Target, a DUF4365 domain-containing protein from Pseudonocardiaceae: MLDPNNHRGSFGEAYVRVLAAAAGLTVYKDELDRDGIDLGVRMPAPGPGFARAVEMQIKTTASPSWGAGCLTFRGLDRKSFNRLAGDRFQVARYLVVVVVPRDTDRFSDMFTSGLLLRTIGYVTSLRDRTLFADEQGRAGTTVRLPLANVLTPDSLRRLVELDPVVAR

Starting binder: MTKLEELRLQEKETAKAQEQGFKNLKEAEEKYGEDSEEYDKAFQNLVNLAYKYSAIKKEAEEEAAQ

Backbone model:
């Protein structure tokens, strides 16, 4: 049995992969391991129009904190924060936080109508944030994800198709 | 009212409902616990509000771009 942290992380990534599949998008991973990014999502080729992609770091929380219209997430270390921050990437980068139950047995349920995956993912850009000069510092980060920034198959497709600045 | 004005009003209404859903979830956790039916219902309601707000905001952005 996976330990609880690995179990939540594995489920969170799978959650986003299901959304990408439902949206008809392709995922990639191998080259991102060197950049500290969990998952890339892109339009499949070929087709008319843009072949765009986004890159994501995926975190989970079983202890969400909400306030002022945002989810507050504090589990991102400075190195990981700097891999997402600033307006300096050709492929737009996002933080995804998937809220999950504390009880891993509640991650999913099977109904006659289908498979339920609990519960909801939020997404935000850090392009307007300043990088930490000292990545070795021990102080953590705080990221606020607007509650309107729900990750669905449709919103994921729109992130891939649209200007990342609009998604802030 | 224009369509855009109606959507902006709905955004405000949905944002207020989402904030109340936030409070309801925290109250359910405190009173009944996270593994209760009451918490699960409050959590599902917050999820539904988040999807509704996201959809309304998307529609308003599309309308404003016309």
């Amino acid at each position: 049995m996976l330990d609880p942290n690995n179990h939540r992380g594995s489920f969170g990534e799978a959650y986003v992969r299901v959304l990408a599949a439902a949206a008809g998008l392709t995922v990639y991973k191998d080259e991102l391991d060197r950049d500290g990014i969990d998952l890339g999502v892109r339009m499949p080729a070929p087709g008319p129009g843009f072949a765009r992609a986004v890159e994501m770091q995926i975190k989970t929380t079983a202890s969400p904190s909400w306030g002022a219209g945002c989810l507050t997430f504090r589990g991102l270390d400075r190195k990981s924060f700097n891999r997402l921050a600033g307006d300096r990437f050709q492929v737009a980068r996002y933080l995804v936080v998937v809220v999950v139950p504390r009880d891993t047995d509640r991650f999913s349920d099977m109904f006659t109508s289908g498979l339920l995956l609990r519960t909801i993912g939020y997404v935000t850009s850090l392009r307007d944030r300043t990088l930490f000069a000292d990545e070795q510092g021990r102080a953590g980060t705080t990221v606020r994800l607007p509650l309107a920034n729900v990750l669905t198959p449709d919103s994921l497709r729109r992130l891939v198709e649209l200007d990342p600045v609009v998604a802030r | 009212m224009t369509k855009l004005e109606e959507l902006r009003l709905q955004e405000k209404e949905t944002a207020k409902a989402q904030e109340q859903g936030f409070k309801n979830l925290k109250e359910a956790e405190e009173k009944y616990g996270e593994d209760s039916e009451e918490y699960d219902k409050a959590f599902q309601n917050l999820v539904n509000l988040a999807y509704k707000y996201s959809a309304i905001k998307k529609e308003a952005e599309e309308e404003a771009a016309q």

All structures and outcomes here are computed, and none has been confirmed by experiment.

## Phe43Leu

Could you advise whether Phe43Leu, in the binder's second helix, weakens or strengthens its grip?

Prediction: It strengthens it greatly, giving a new incumbent. Phe43 rests on target Thr119, while leucine meets Arg118 too. Binder Glu19 also gains contacts with target Gly67 and Ala68, so the smaller side chain may let the whole binder settle better.

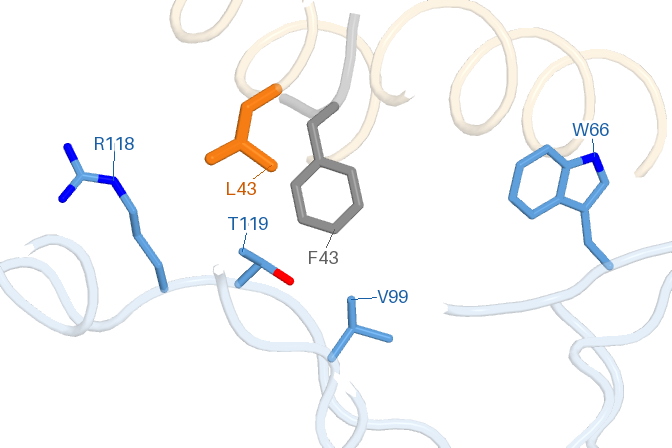
Phe43Leu near target Arg118 and Thr119, with the old side chain gray, the new one orange and target residues blue. These views use one predicted model apiece and draw its polar contacts as dashes; the text goes by what most predictions agree on, which may be fewer bonds.

## Glu19Arg

Does Glu19Arg, in the first helix, bind more tightly or more loosely than the incumbent?

Prediction: Far more loosely, so it is dropped. Glu19 lies against target Trp66, Gly67 and Leu147 and hydrogen-bonds to the backbone of Ala68 and Gly69. Arginine finds no lasting contact, probably because it cannot accept hydrogen bonds as a carboxylate does.

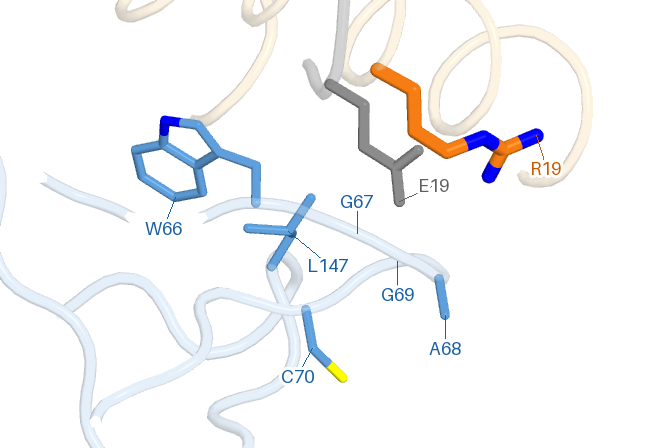
Glu19Arg beside the target loop from Trp66 to Gly69.

## Leu46Met and Lys58Arg

Where does Leu46Met with Lys58Arg, both in the second helix, stand against the incumbent?

Prediction: Behind it. Residue 46 moves from target Ile120 to Trp66, and the binder shifts. Residue 58 loses its salt bridge to target Asp154 and sits near the like-charged Arg158. Either mutation could be responsible.

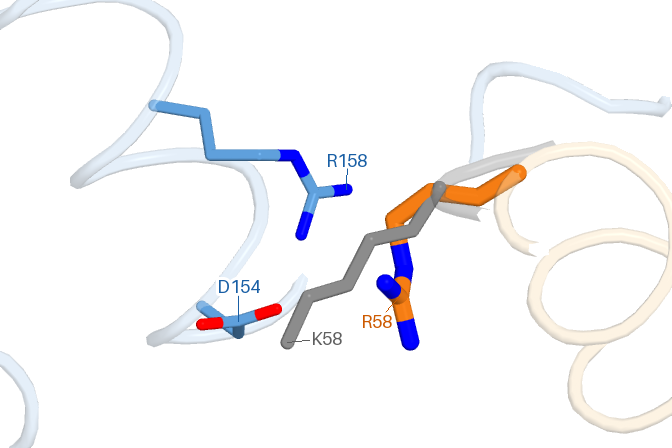
Lys58Arg near target Asp154 and Arg158.

## Glu19Ala

What would you expect Glu19Ala to do to binding?

Prediction: Weaken it sharply, leaving the incumbent in place. Alanine only grazes target Leu147 and loses the hydrogen bonds to the Ala68 and Gly69 backbone. No positive charge is added here, which suggests that losing glutamate is costly in itself.

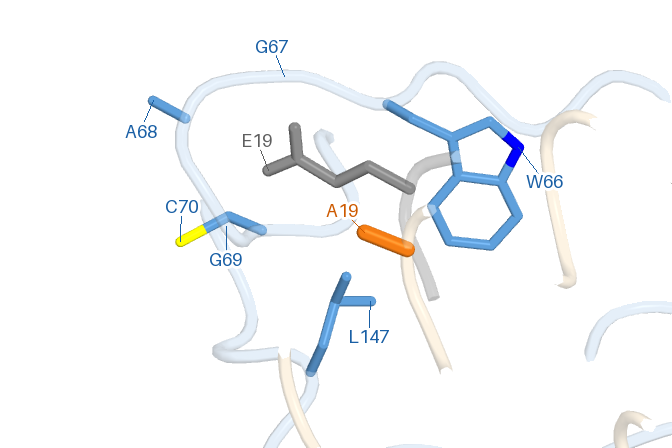
Glu19Ala near target Ala68, Gly69 and Leu147.

## Leu46Phe, Val47Ile and Glu62Lys

Do Leu46Phe, Val47Ile and Glu62Lys, all in the second helix, loosen or tighten the grip?

Prediction: They loosen it greatly and are discarded. Ile47 keeps target Ile120 and adds Thr119, while residue 62 has no stable contact in either form. Like methionine earlier, Phe46 trades target Ile120 for Trp66 while binder Glu19 loses Trp66. That repetition points to position 46 without isolating it.

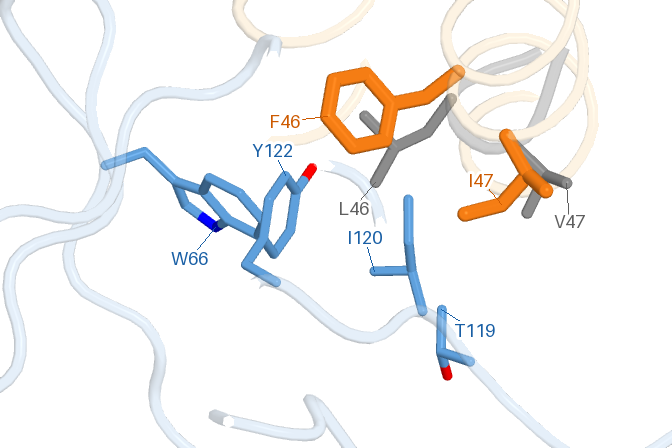
Val47Ile and Leu46Phe near target Trp66, Thr119 and Ile120.

## Tyr39Phe, Leu43Arg and Glu62Thr

Is binding tighter or looser with Tyr39Phe, Leu43Arg and Glu62Thr in the second helix?

Prediction: Much looser, with no reliable placement of the binder, so the incumbent stays. Tyr39 only brushes target Pro101, and Glu62 has no regular partner. Arginine replacing Leu43 beside target Arg118 could cause repulsion, though this mutant cannot establish that.

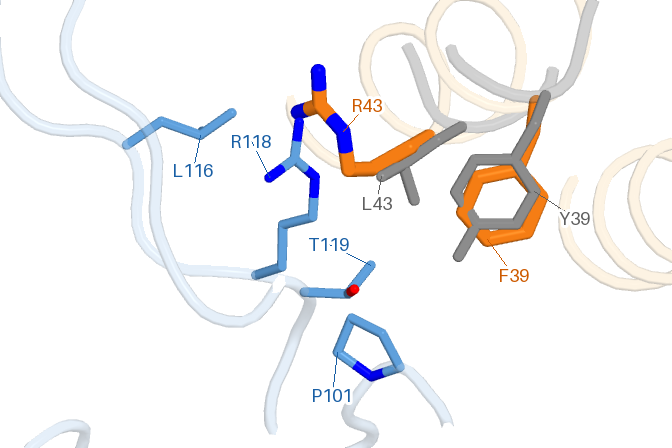
Leu43Arg and Tyr39Phe near target Pro101, Arg118 and Thr119.

## Glu19Trp

Would you place Glu19Trp ahead of the incumbent or behind it?

Prediction: Far behind. Tryptophan still touches target Trp66 and Gly67 but gives up Leu147 and the backbone hydrogen bonds. Bulk apparently cannot substitute for glutamate's polar fit to this loop.

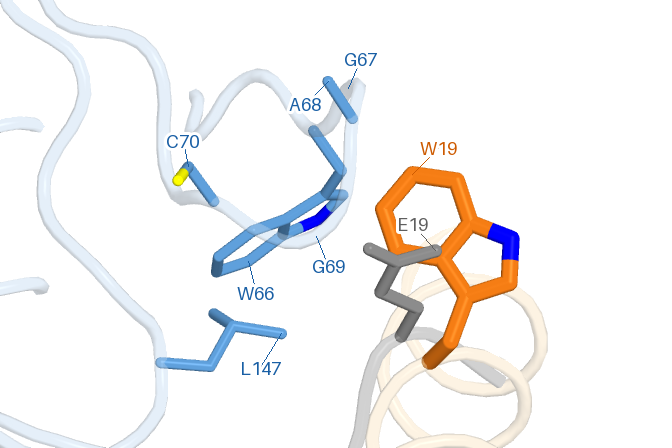
Glu19Trp beside target Trp66 through Gly69.

## Phe22Trp, Lys26Met and Tyr53Leu

What might Phe22Trp and Lys26Met in the first helix, with Tyr53Leu in the second, do to binding?

Prediction: Strengthen it, making this the incumbent. Trp22 gives up target Leu147 but adds Val99, Ile120 and a hydrogen bond to Tyr122. Met26 keeps target Trp66 and adds Pro64, while Leu53 keeps Ala148 and loses Leu147. Fuller coverage of the nonpolar patch around target Trp66 may help, but no single mutation can be credited.

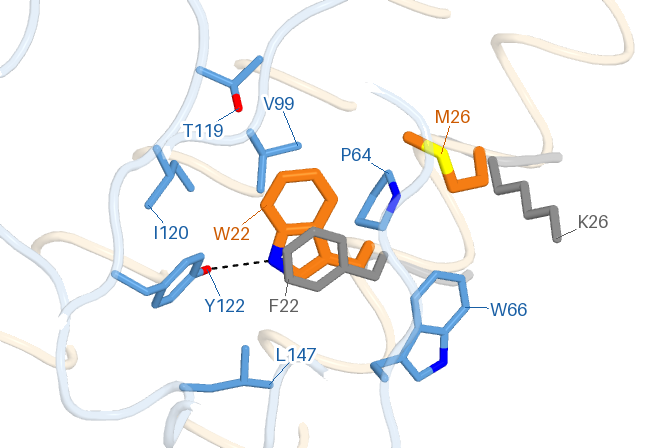
Phe22Trp and Lys26Met near target Pro64, Trp66, Val99 and Tyr122.

## Trp22Ile and Leu46Tyr

Does pairing Trp22Ile with Leu46Tyr weaken or strengthen the grip?

Prediction: It weakens it greatly, and the pair is dropped. Ile22 touches only target Trp66 and Leu147. Tyr46 keeps target Ile120, reaches Trp66 and takes over the hydrogen bond to Tyr122, but the binder shifts. A ring supplied from the other helix seems a poor replacement.

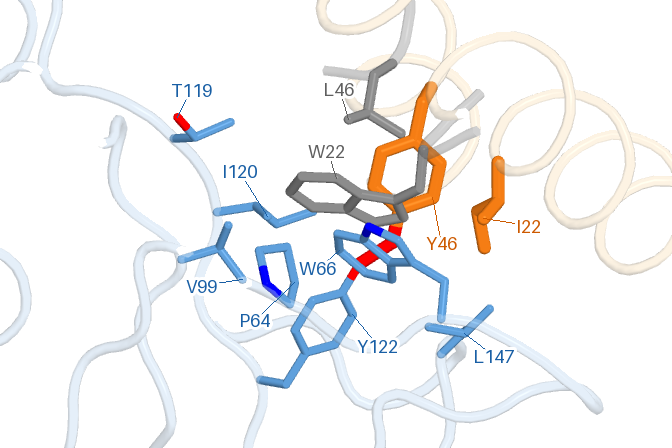
Trp22Ile and Leu46Tyr near target Trp66, Ile120 and Tyr122.

## Leu43Lys

Does the Leu43Lys mutant hold the target more tightly or more loosely?

Prediction: Far more loosely, so leucine stays. Lysine still lies against target Arg118 and Thr119, but binder Asp40 loses its salt bridge to Arg118. Positive charge seems unwelcome here, consistent with the mutant carrying Leu43Arg.

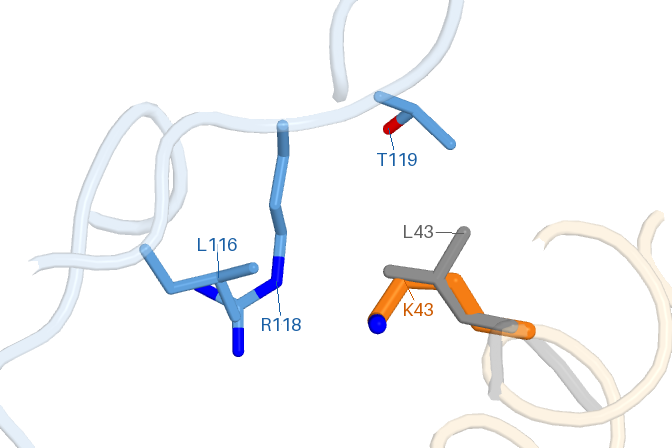
Leu43Lys near target Leu116, Arg118 and Thr119.

## Gln18Leu, Trp22Phe and Asp40Lys

Where do Gln18Leu and Trp22Phe in the first helix, with Asp40Lys in the second, leave the binder?

Prediction: Far behind the incumbent, without a dependable binding position. Leucine cannot make Gln18's hydrogen bonds to target Tyr122 and the Leu147 backbone, and lysine reverses the charge facing target Arg106 and Arg118. Both are likelier causes than Phe22, which earlier incumbents carried.

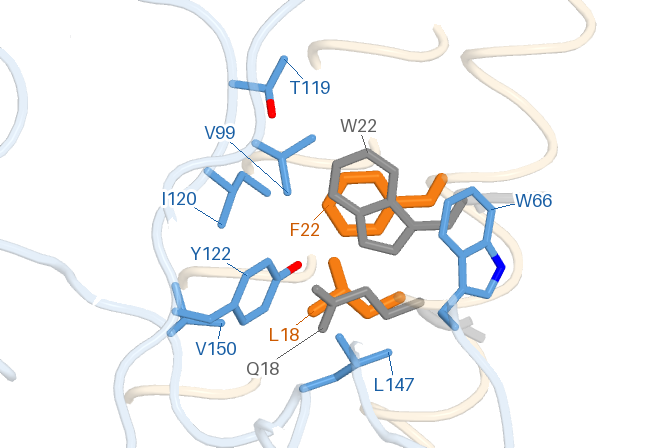
Trp22Phe and Gln18Leu near target Trp66, Tyr122 and Leu147.

## Asp40Glu

What, if anything, should Asp40Glu do to binding?

Prediction: Essentially nothing, and Asp40 is retained. Glutamate preserves the salt bridges to target Arg106 and Arg118, whose flexible side chains can presumably accommodate either length of acid.

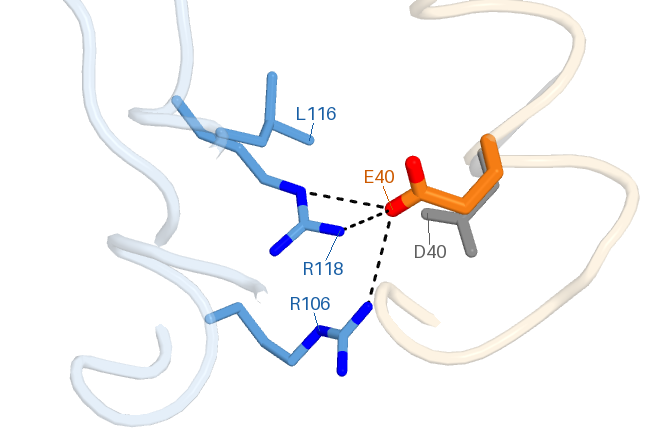
Asp40Glu near target Arg106 and Arg118.

## Glu11Asp, Asp40Tyr and Lys57Arg

Do Glu11Asp in the first helix, and Asp40Tyr and Lys57Arg in the second, weaken or strengthen the hold?

Prediction: They weaken it greatly and are discarded. Asp11 nearly loses target Ala148, and Arg57 leaves it to hydrogen-bond with Asn149. Tyr40 meets target Phe111 and hydrogen-bonds to Asp109 and Arg118, but forfeits the salt bridges, plausibly the main cost.

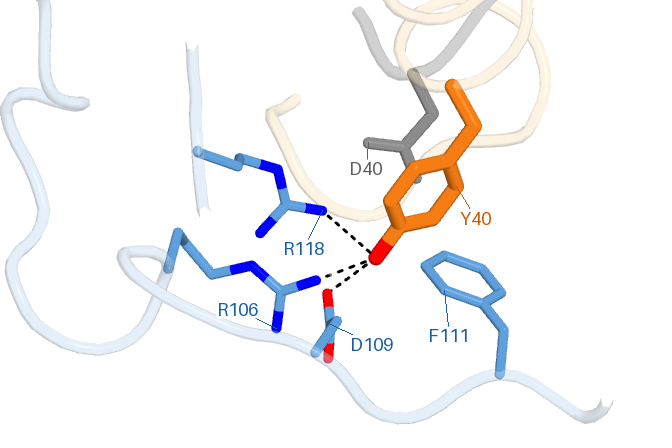
Asp40Tyr near target Arg106, Asp109, Phe111 and Arg118.

## Lys23Leu

Is binding tighter or looser with Lys23Leu in the first helix?

Prediction: Neither; it is about the same, and the incumbent stays. Lysine leans on target Trp66, whereas leucine scarcely reaches it, suggesting that this contact matters little.

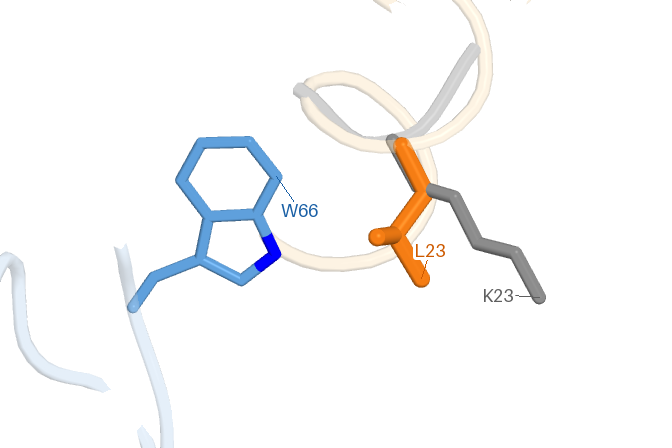
Lys23Leu beside target Trp66.

## Tyr51Leu

How does Tyr51Leu, in the second helix, compare with the incumbent?

Prediction: It comes out ahead and takes over. Tyrosine rests on target Thr152, which leucine only skims. Elsewhere, binder Glu19 regains a hydrogen bond to the target's Ala68 backbone and binder Ser54 meets target Val150, though other contacts vanish. Any benefit appears indirect.

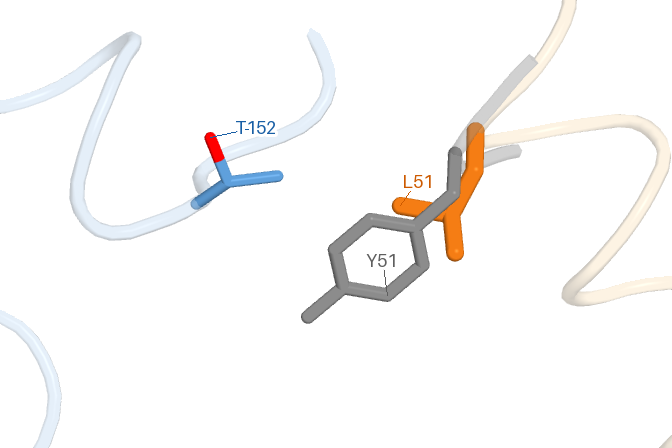
Tyr51Leu beside target Thr152.

## Leu53Lys

What effect would you expect from Leu53Lys?

Prediction: Much weaker binding, with no trustworthy arrangement of the complex, so leucine stays. In the incumbent, Leu53 covers target Leu147 and Ala148, a nonpolar surface that probably suits a charged group poorly.

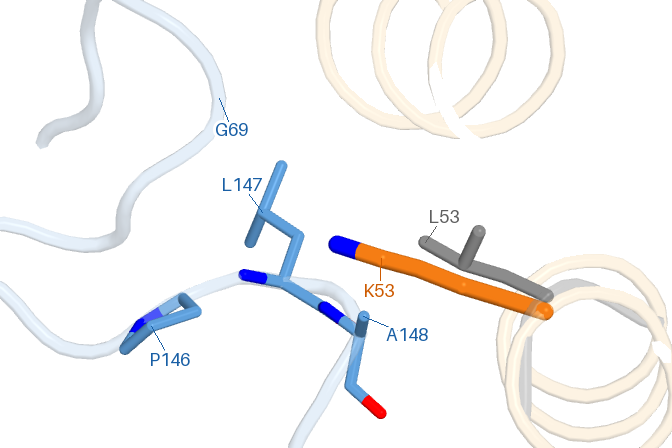
Leu53Lys, overlaid on the incumbent's pose, near target Leu147 and Ala148.

## Trp22Phe and Ser54Glu

Does Trp22Phe, with Ser54Glu in the second helix, loosen or tighten the grip?

Prediction: It tightens it, and both mutations pass into the new incumbent. Phe22 loses target Ile120 and the hydrogen bond to Tyr122 but adds Leu71. Glu54 keeps target Val150 and forms a salt bridge with Arg158, which binder Glu61 relinquishes. That pairing may help, but the two mutations' effects are not separated.

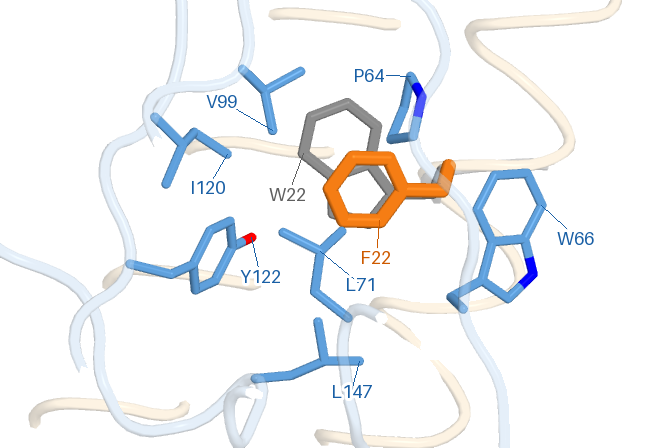
Trp22Phe among target Pro64, Trp66, Leu71, Val99 and Tyr122.

## Ala50Phe

Does Ala50Phe, in the second helix, bind more tightly or more loosely?

Prediction: Far more loosely, with no convincing pose, so alanine stays. Ala50 lightly touches target Ile120, Tyr122 and Val150, and the gap is probably too small for a ring.

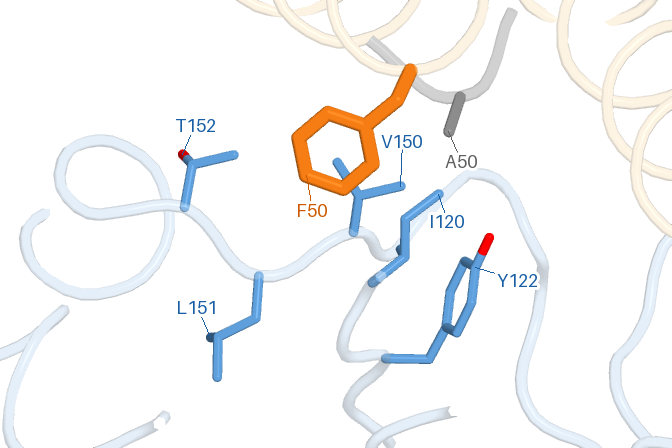
Ala50Phe near target Ile120, Tyr122 and Val150.

## Glu29Ile, Tyr39Thr and Glu54Asp

Where does a mutant with Glu29Ile in the first helix, plus Tyr39Thr and Glu54Asp, stand?

Prediction: Far behind the incumbent. Ile29 loses the salt bridge to target Arg102, and Thr39 loses faint contacts with Pro101 and Thr119. Asp54 still pairs with target Arg158 but trades Val150 for Thr152 and approaches the like-charged Asp154. Any of these could contribute.

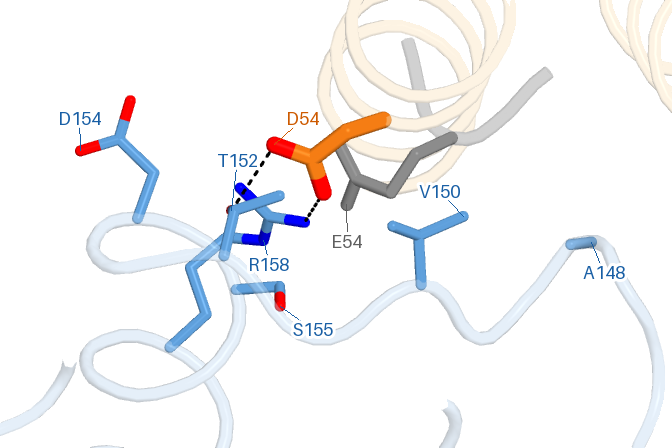
Glu54Asp near target Val150, Thr152, Asp154 and Arg158.

## What the predictions favor

The best design carries Lys26Met, Phe43Leu, Tyr51Leu, Tyr53Leu and Ser54Glu. It is predicted to bind far better than the starting binder, through a confidently modelled interface.

Final binder: MTKLEELRLQEKETAKAQEQGFKNLMEAEEKYGEDSEEYDKALQNLVNLALKLEAIKKEAEEEAAQ

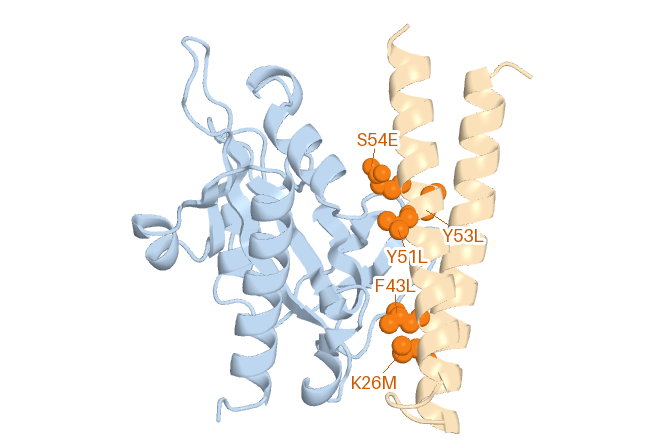
The final complex, with the target pale blue, the binder pale orange and side chains that differ from the start as orange spheres.

On the binder's first helix, the predictions most clearly favor Glu19, which hydrogen-bonds to the target backbone at Ala68 and Gly69. With less direct evidence, they favor an aromatic residue at 22 and methionine at 26 over target Pro64 and Trp66, and Gln18 to bond with target Tyr122 and Leu147.

On the second helix, they favor moderate nonpolar side chains: leucine at 43, 46, 51 and 53, with a small residue at 50. Around these, the best model matches charges. Either acid at binder position 40 pairs with target Arg106 and Arg118, binder Glu29 with target Arg102, binder Glu54 with target Arg158, and binder Lys58 with target Asp154.

The predictions argue against replacing binder Glu19, putting positive charge at 43 or 53, or placing a ring at 50. From combined mutants only, they also discourage enlarging Leu46 or removing the acid at 40.